# Editing a minibinder against a host attachment protein

The target was the host attachment protein from Candidatus Paracaedibacteraceae.

Target sequence: MILLAVCDGATAKFFVKDARFTPLQHLASFSHTHELTHEHGRDKPGRGWSTAEHHAYEPTTDWHELQKEIFVREISSYILKNLKDKSFSKLYFISPAKLVKVFRAFLDQHMDTLHKNSLEIKEIHKDLTHLTTDEIESIIRKEEGWE

Starting binder: QNSEKFRKMKALLIRLLEAAKEALAEDGEFSIREILRDEGFEKFFKEEKGDPEDEEEFARLFFRALDLILSLLEAGDEEEIDEALEKAYEFLDQ

A model of the two together, with the target as the first chain:
Amino acid sequence: MILLAVCDGATAKFFVKDARFTPLQHLASFSHTHELTHEHGRDKPGRGWSTAEHHAYEPTTDWHELQKEIFVREISSYILKNLKDKSFSKLYFISPAKLVKVFRAFLDQHMDTLHKNSLEIKEIHKDLTHLTTDEIESIIRKEEGWE
Amino acid sequence: QNSEKFRKMKALLIRLLEAAKEALAEDGEFSIREILRDEGFEKFFKEEKGDPEDEEEFARLFFRALDLILSLLEAGDEEEIDEALEKAYEFLDQ
Repeated sequence: MILLAVCDGATAKFFVKDARFTPLQHLASFSHTHELTHEHGRDKPGRGWSTAEHHAYEPTTDWHELQKEIFVREISSYILKNLKDKSFSKLYFISPAKLVKVFRAFLDQHMDTLHKNSLEIKEIHKDLTHLTTDEIESIIRKEEGWE
Repeated sequence: QNSEKFRKMKALLIRLLEAAKEALAEDGEFSIREILRDEGFEKFFKEEKGDPEDEEEFARLFFRALDLILSLLEAGDEEEIDEALEKAYEFLDQ
């Protein structure tokens, strides 16, 4: 069974490929848009920009880069949970190269050596989050030589 | 490490850890992005500027602490949760 993580700094899509001739199954999708975070019940009405004002100089770039890295770390934890709960022999991590580095560092810290040795991890250094399930399946079939 | 910026960051990271612990106890899960927003990290990152070398070390401390806090999501039982909490608190006290 193959686990696929297709992500960038804002979006992640997870799929399972059960067998060569079974269709790719969508497992979950995540985004920065707070869909999962709102279930914790801390909603604030409006936007609280309040009077703190502003920010004539906004270091939003640093904060935005930080948010991307936090996002990748959160999805990495989701991957590890699925790897513990299910028997995967292979993981495809499909994201821009910068984010793959974050994922590998996280994995090295949190996954035991025996589990890492039994799991084949394949990387595709591309942002493919906008592809359809069929397009992603076609790519995986090429990578596995199943054409 | 003993600079005022690092002291403020450690205080915020302890609050982040405690908020994550509380959310995990109530709902069985938590969102780092929501907690960071609620605990004022965006404002802290916008206002607390330091030397370039301190910024690099600051980022390392922040992400190491964050990874320890995120390991709570991977915990399968109370013993693993307690171990992850202990590691996170120990790191932040150093």

All structures and outcomes here came from computed predictions, with no affinities measured.

## Glutamate 29 to lysine, phenylalanine 63 to asparagine

In the starting binder, Glu29 had no steady target contact, while Phe63 lay against the target's Leu66, Glu69 and Arg73. This mutant was predicted to diminish binding, so the starting design remained the template, the best design so far. No reliable complex emerged, but a small, polar asparagine probably could not replace the ring's packing.

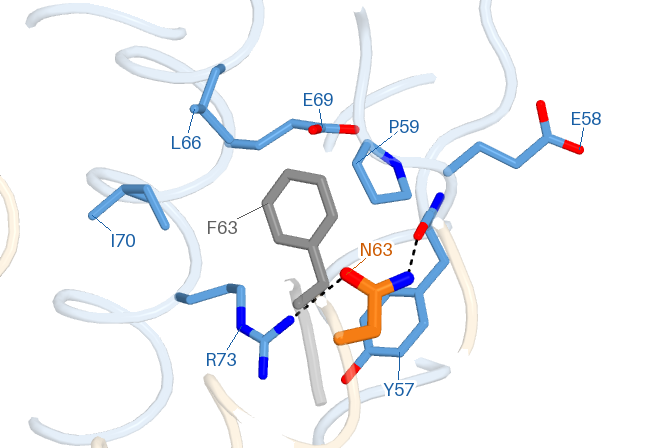
Phenylalanine 63 to asparagine near target Leu66, Glu69 and Arg73, with the old side chain gray, the new one orange and target residues blue. Dashes in these pictures mark polar contacts in a single prediction; some don't hold up in repeat predictions, and the text doesn't count them.

## Aspartate 27 to leucine, glutamate 29 to leucine

Neither of these acidic binder loop residues touched the target consistently. With two leucines, predicted affinity was lower. The mutant's placement was uncertain, and the contacts offered no explanation.

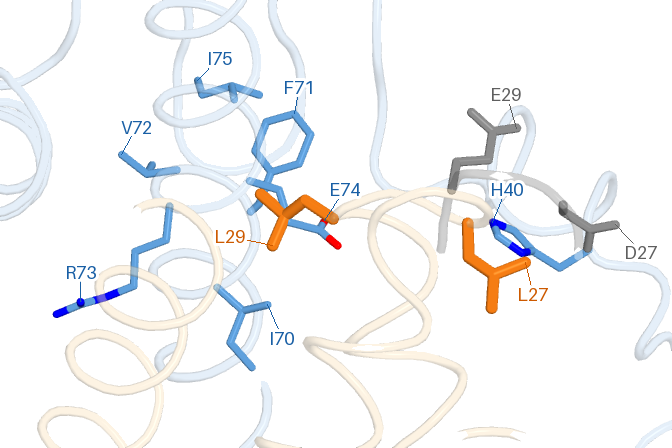
Aspartate 27 and glutamate 29 to leucine, overlaid on the template's pose near target Ile70, Phe71 and Glu74.

## Glutamate 34 to aspartate, leucine 66 to phenylalanine

The binder's Glu34 had no regular partner, and its Leu66 grazed target Ile70 and Arg73. The predicted effect was negative, with no dependable binding geometry. The larger ring may have crowded the interface, or aspartate may have weakened the binder's second helix.

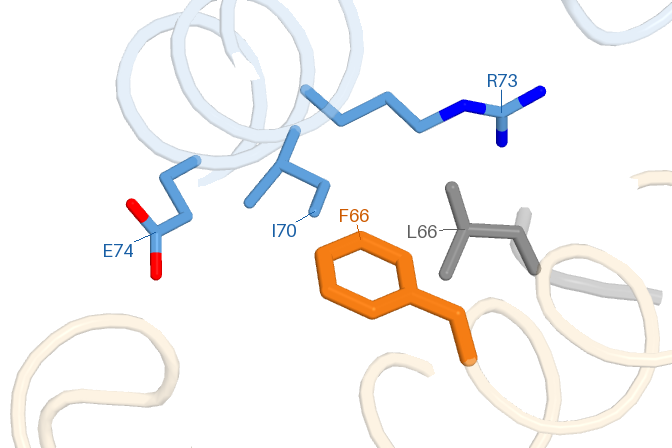
Leucine 66 to phenylalanine beside target Ile70, Arg73 and Glu74.

## Leucine 70 to arginine, serine 71 to proline

Binder Leu70 rested on target Arg73 and Phe106, while Ser71 brushed target His110. Predicted affinity fell, and the new contacts could not be trusted. Both edits were plausible causes: arginine brought positive charge toward Arg73, and proline tends to disrupt helices.

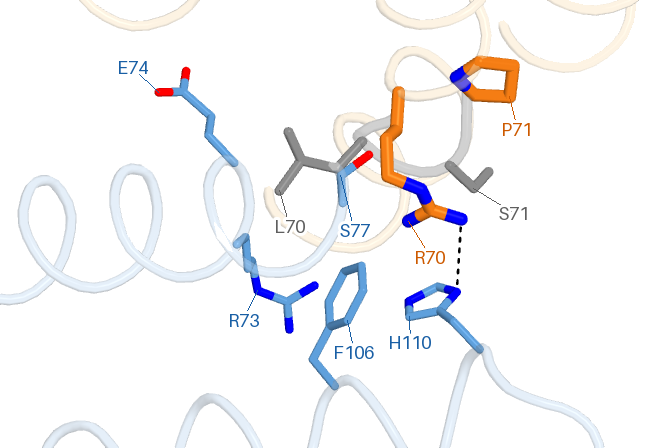
Leucine 70 to arginine and serine 71 to proline near target Arg73, Phe106 and His110.

## Aspartate 38 to glutamate, glutamate 42 to lysine

On the binder, Asp38 made no lasting contact, whereas Glu42 leaned on target Trp63. Together the edits were predicted to diminish binding. Without a reliable complex, an unfavorable charge reversal at position 42 was only one possible reason.

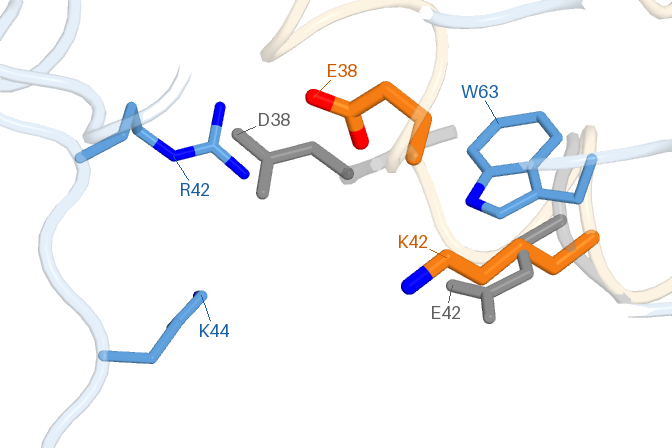
Aspartate 38 to glutamate and glutamate 42 to lysine, overlaid on the template's pose near target Arg42, Lys44 and Trp63.

## Phenylalanine 62 to methionine, glutamate 80 to aspartate

Binder Phe62 touched the target's Leu66 and Ile70; binder Glu80 had no steady partner. Predicted affinity was lower, and the docking was uncertain. Flexible methionine perhaps supported this nonpolar patch less well than a rigid ring.

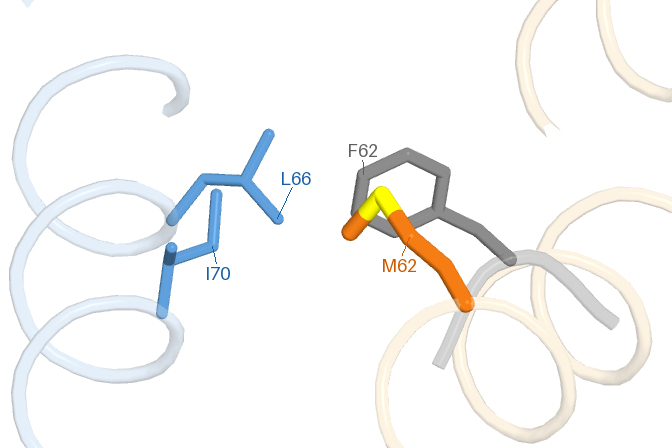
Phenylalanine 62 to methionine, overlaid on the template's pose beside target Leu66 and Ile70.

## Phenylalanine 45 to valine, phenylalanine 63 to tryptophan

Both binder rings met target Leu66, with Phe45 also reaching target Trp63, and Phe63 reaching Glu69 and Arg73. The pair had a negative predicted effect and gave no convincing complex. Valine may have left a gap, or tryptophan may have been too bulky.

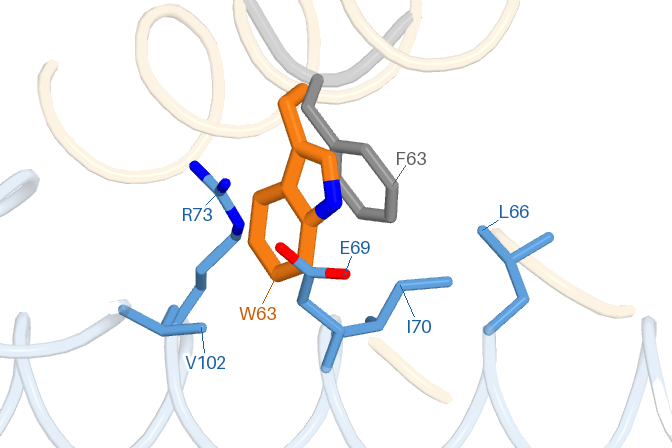
Phenylalanine 63 to tryptophan, overlaid on the template's pose near target Leu66, Glu69 and Arg73.

## Serine 31 to phenylalanine, glutamate 42 to glycine

The binder's Ser31 skimmed target Glu74, and its Glu42 lay against target Trp63. This mutant was predicted to diminish binding and could not be placed reliably. Glycine removed a contacting side chain and might also have loosened the third helix, though the new ring could have contributed.

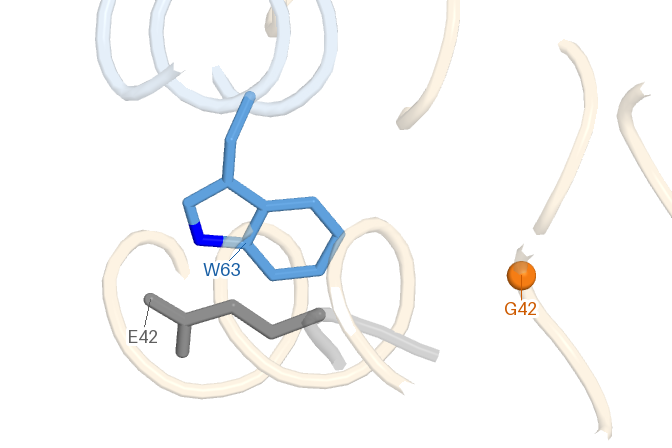
Glutamate 42 to glycine, overlaid on the template's pose beside target Trp63.

## Leucine 73 to phenylalanine, glutamate 74 to valine

In the binder's fourth helix, Leu73 lightly touched target Ser77 and Lys81. Its neighbor Glu74 sat against target Leu80 and His110, with a hydrogen bond to His110 and a backbone hydrogen bond to Lys84. Predicted affinity was much higher, and this mutant became the template.

Val74 kept the packing and backbone bond but lost the bond to His110. Phe73 remained peripheral, and binder Phe62 lost contact with target Leu66. Valine plausibly suited the nonpolar surface around Leu80 better than a partly buried charge, although neither edit was tested alone.

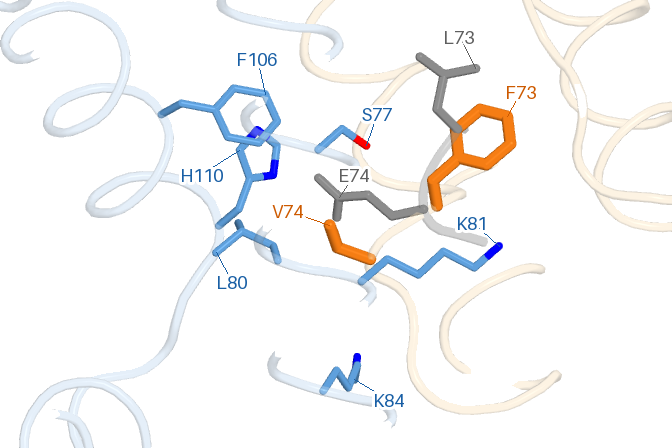
Leucine 73 to phenylalanine and glutamate 74 to valine near target Leu80, Lys81 and His110.

## Phenylalanine 62 to leucine, leucine 70 to tryptophan

In the new template, Phe62 contacted target Ile70, and Leu70 fitted against target Arg73, Ser77 and Phe106. The predicted effect was strongly negative. No trustworthy arrangement emerged, perhaps because tryptophan overfilled the leucine's space or shrinking Phe62 removed support.

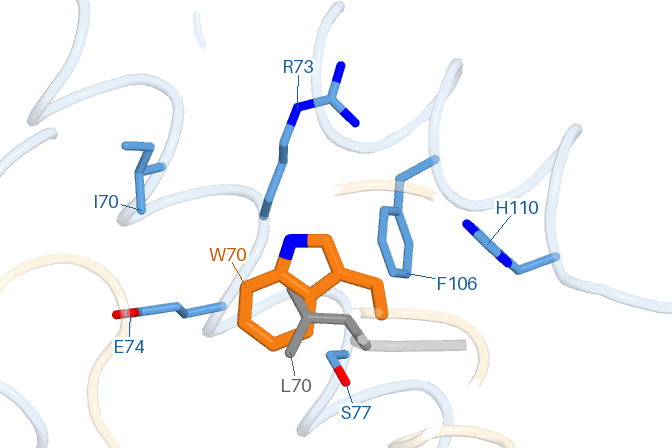
Leucine 70 to tryptophan among target Arg73, Ser77 and Phe106.

## Phenylalanine 63 to glutamine, phenylalanine 73 to valine

Binder Phe63 covered target Leu66, Glu69, Ile70 and Arg73, while Phe73 only grazed target Ser77 and Lys81. Predicted affinity dropped sharply, leaving the binding geometry unresolved. Trading the well-packed ring at 63 for a polar amide seemed the likelier cause.

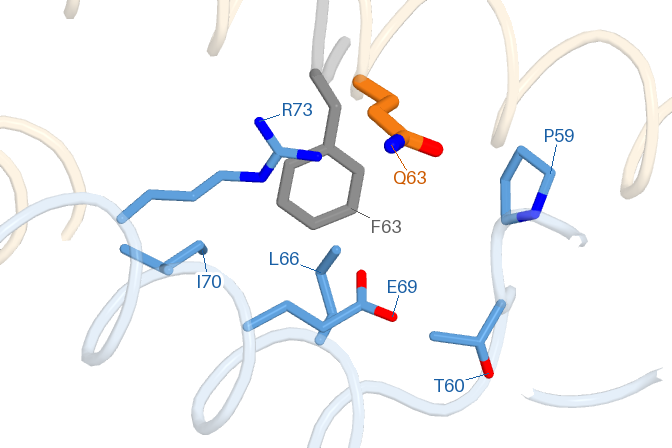
Phenylalanine 63 to glutamine near target Leu66, Glu69, Ile70 and Arg73.

## Serine 31 to lysine, aspartate 67 to lysine

The binder's Ser31 just reached target Glu74, and its Asp67 formed a salt bridge with target Arg73. The two lysines were predicted to diminish binding greatly. Their contacts were uncertain, but Lys67 probably turned an attraction into repulsion.

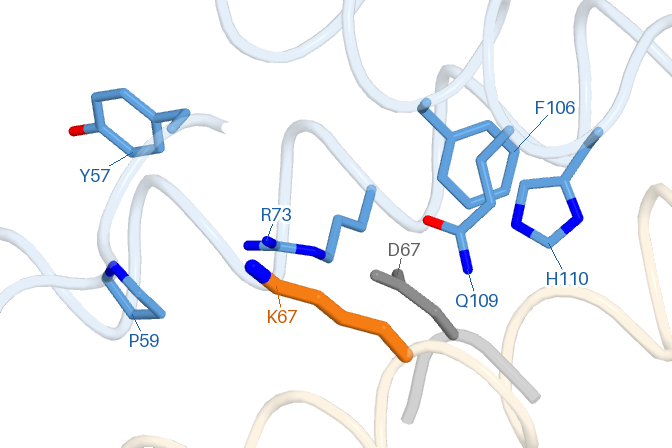
Aspartate 67 to lysine, overlaid on the template's pose near target Arg73, Phe106 and His110.

## Arginine 33 to leucine, phenylalanine 41 to tyrosine

Binder Arg33 lay against target His32 and Phe71, formed a salt bridge with Glu74 and hydrogen-bonded to the backbone of target Ser31. Binder Phe41 touched target Trp63. The edits were predicted to boost binding, and both entered the template.

Leu33 gave up the polar bonds, kept His32 and Phe71, and added target Gln67 and Ile70, suggesting that this patch favored nonpolar packing. Tyr41 had no steady contact, but binder Leu36 now reached Trp63. The binder's Lys49 bonded to target Thr61 and its Ala59 met target Pro59, while its Phe45 lost Thr61. Either edit could have driven these shifts.

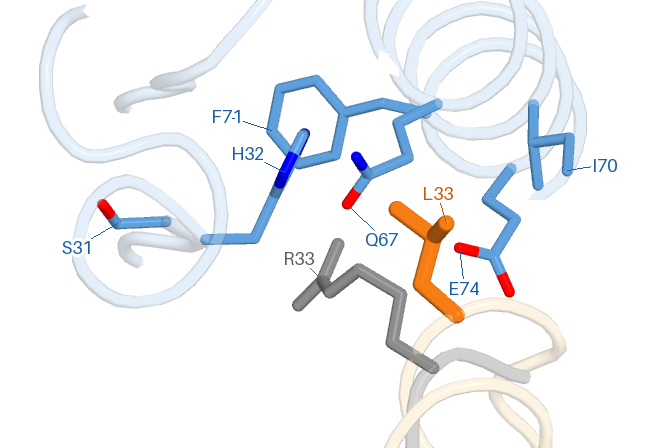
Arginine 33 to leucine among target His32, Gln67, Ile70 and Phe71.

## Lysine 46 to alanine, phenylalanine 63 to aspartate

Binder Lys46 rested on target Trp63, and binder Phe63 spanned target Pro59, Leu66, Glu69, Ile70 and Arg73. Predicted affinity was far lower.

Ala46 made no steady contact, and Asp63 held only a salt bridge to Arg73. Although binder Tyr41 gained Trp63, the links from Lys49 and Ala59 to the target disappeared. One charge pair apparently could not repay so much lost packing.

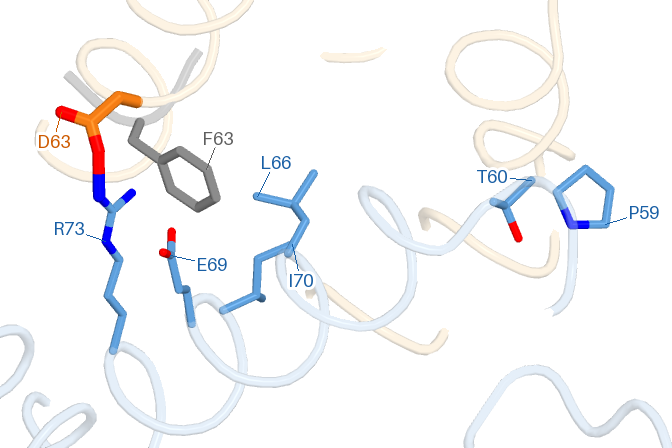
Phenylalanine 63 to aspartate near target Pro59, Leu66 and Arg73.

## Lysine 49 to alanine, leucine 66 to isoleucine

From a binder loop, Lys49 hydrogen-bonded to the backbone and side chain of target Thr61. Binder Leu66 contacted target Ile70. Predicted binding was essentially unchanged, so the template stayed.

Ala49 merely brushed target Tyr57 and Pro59, and Ile66 grazed target Arg73. Packing elsewhere against target Pro59 and Glu74 also lapsed. The Thr61 bonds seemed dispensable, perhaps because water could replace them.

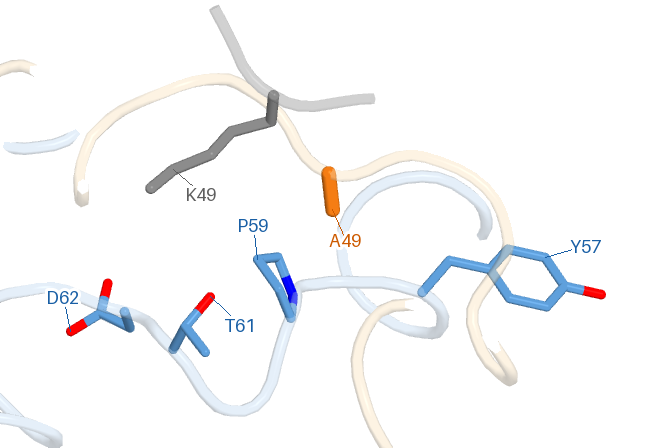
Lysine 49 to alanine near target Tyr57, Pro59 and Thr61.

## Lysine 49 to alanine, serine 71 to methionine

The template's Lys49 still bonded to target Thr61, and its Ser71 scarcely reached target His110. The predicted effect was positive, making this mutant the template.

Met71 settled against target Leu80 and His110, and binder Ala75 gained a backbone hydrogen bond to target Lys81. Ala49 only skimmed target Pro59 and Thr60, and some packing on target Pro59 and Phe106 was lost. Since Ala49 had also appeared in the preceding neutral mutant, methionine's longer nonpolar reach was the likelier benefit, though it was not isolated.

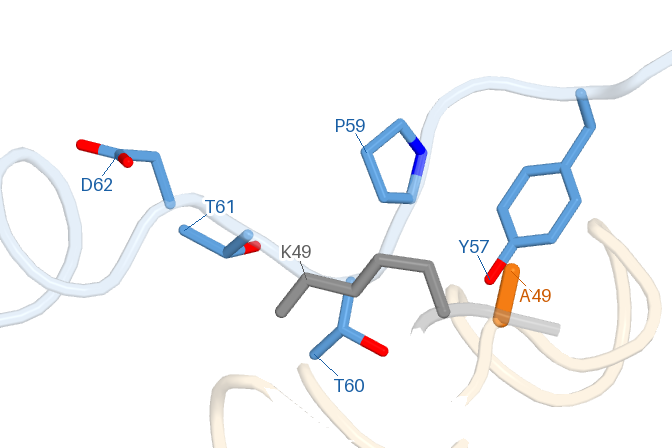
Lysine 49 to alanine near target Pro59, Thr60 and Thr61.

## Phenylalanine 63 to aspartate, leucine 66 to isoleucine

The binder's Phe63 lay across target Leu66, Glu69 and Arg73, and its Leu66 met target Ile70. This combination was predicted to diminish binding. Asp63 again paired with Arg73, Ile66 only brushed that arginine, and binder Ile32 lost its packing on target Glu74. With Ile66 tolerated earlier, losing the ring was the more probable cause.

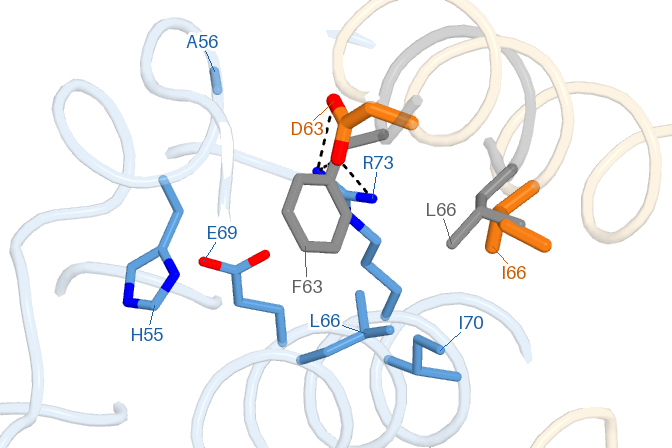
Phenylalanine 63 to aspartate and leucine 66 to isoleucine near target Leu66, Ile70 and Arg73.

## Phenylalanine 73 to alanine, glycine 76 to aspartate

Binder Phe73 and Gly76 both lightly touched target Lys81, with Gly76 also grazing Lys84. Predicted affinity stayed about level, and neither edit was kept.

Ala73 skimmed target Ser77 and Lys81, suggesting that the ring was unnecessary. Asp76 formed salt bridges with both lysines but approached target Asp85, and binder Lys46 lost target Trp63. Repulsion and the cost of shedding water may have cancelled the new attractions.

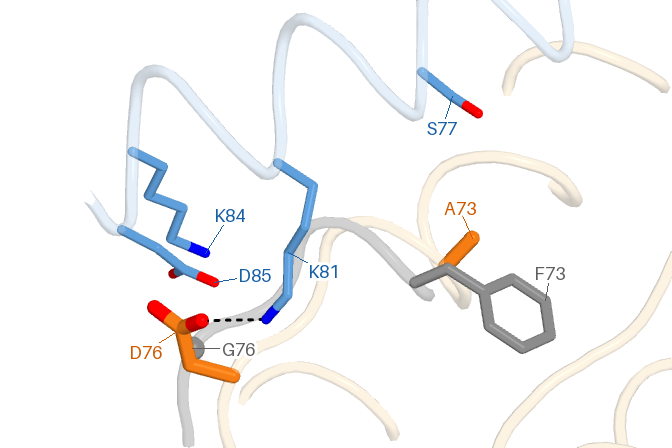
Phenylalanine 73 to alanine and glycine 76 to aspartate near target Lys81, Lys84 and Asp85.

## The final design and what the predictions favor

The best design carried Leu33, Tyr41, Ala49, Met71, Phe73 and Val74. Its interface was confidently modelled, and its predicted affinity was much higher than at the start.

Final binder: QNSEKFRKMKALLIRLLEAAKEALAEDGEFSILEILRDEGYEKFFKEEAGDPEDEEEFARLFFRALDLILMLFVAGDEEEIDEALEKAYEFLDQ

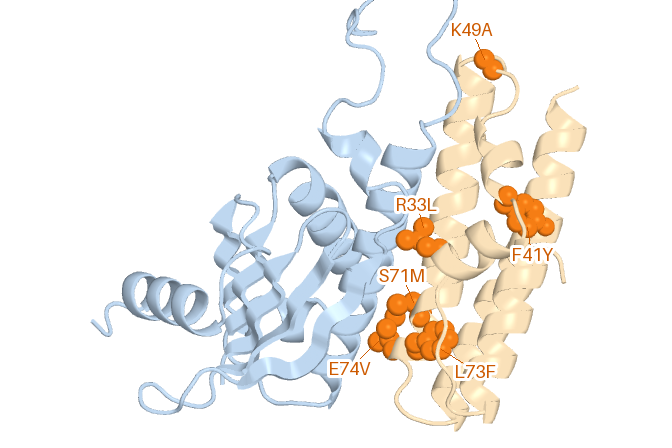
The final complex, with the target pale blue, the binder pale orange and side chains that differ from the start as orange spheres.

The predictions favored nonpolar coverage of the target's helical surface: binder Ile32 and Leu33 around target Ile70, Phe45 on target Trp63 and Leu66, and Met71 and Val74 around target Leu80. Around target Arg73, they favored phenylalanine at binder position 63, a negative charge at 67 and a leucine-sized side chain at 70. Binder positions 49 and 73 appeared tolerant.

Because edits came in pairs, individual preferences remained inferences. Still, every mutant replacing binder Phe63 or Glu42 had lower predicted affinity. The predictions also argued against positive charge at 67 or 70, proline in the fourth helix, and giving up broad packing for a single salt bridge.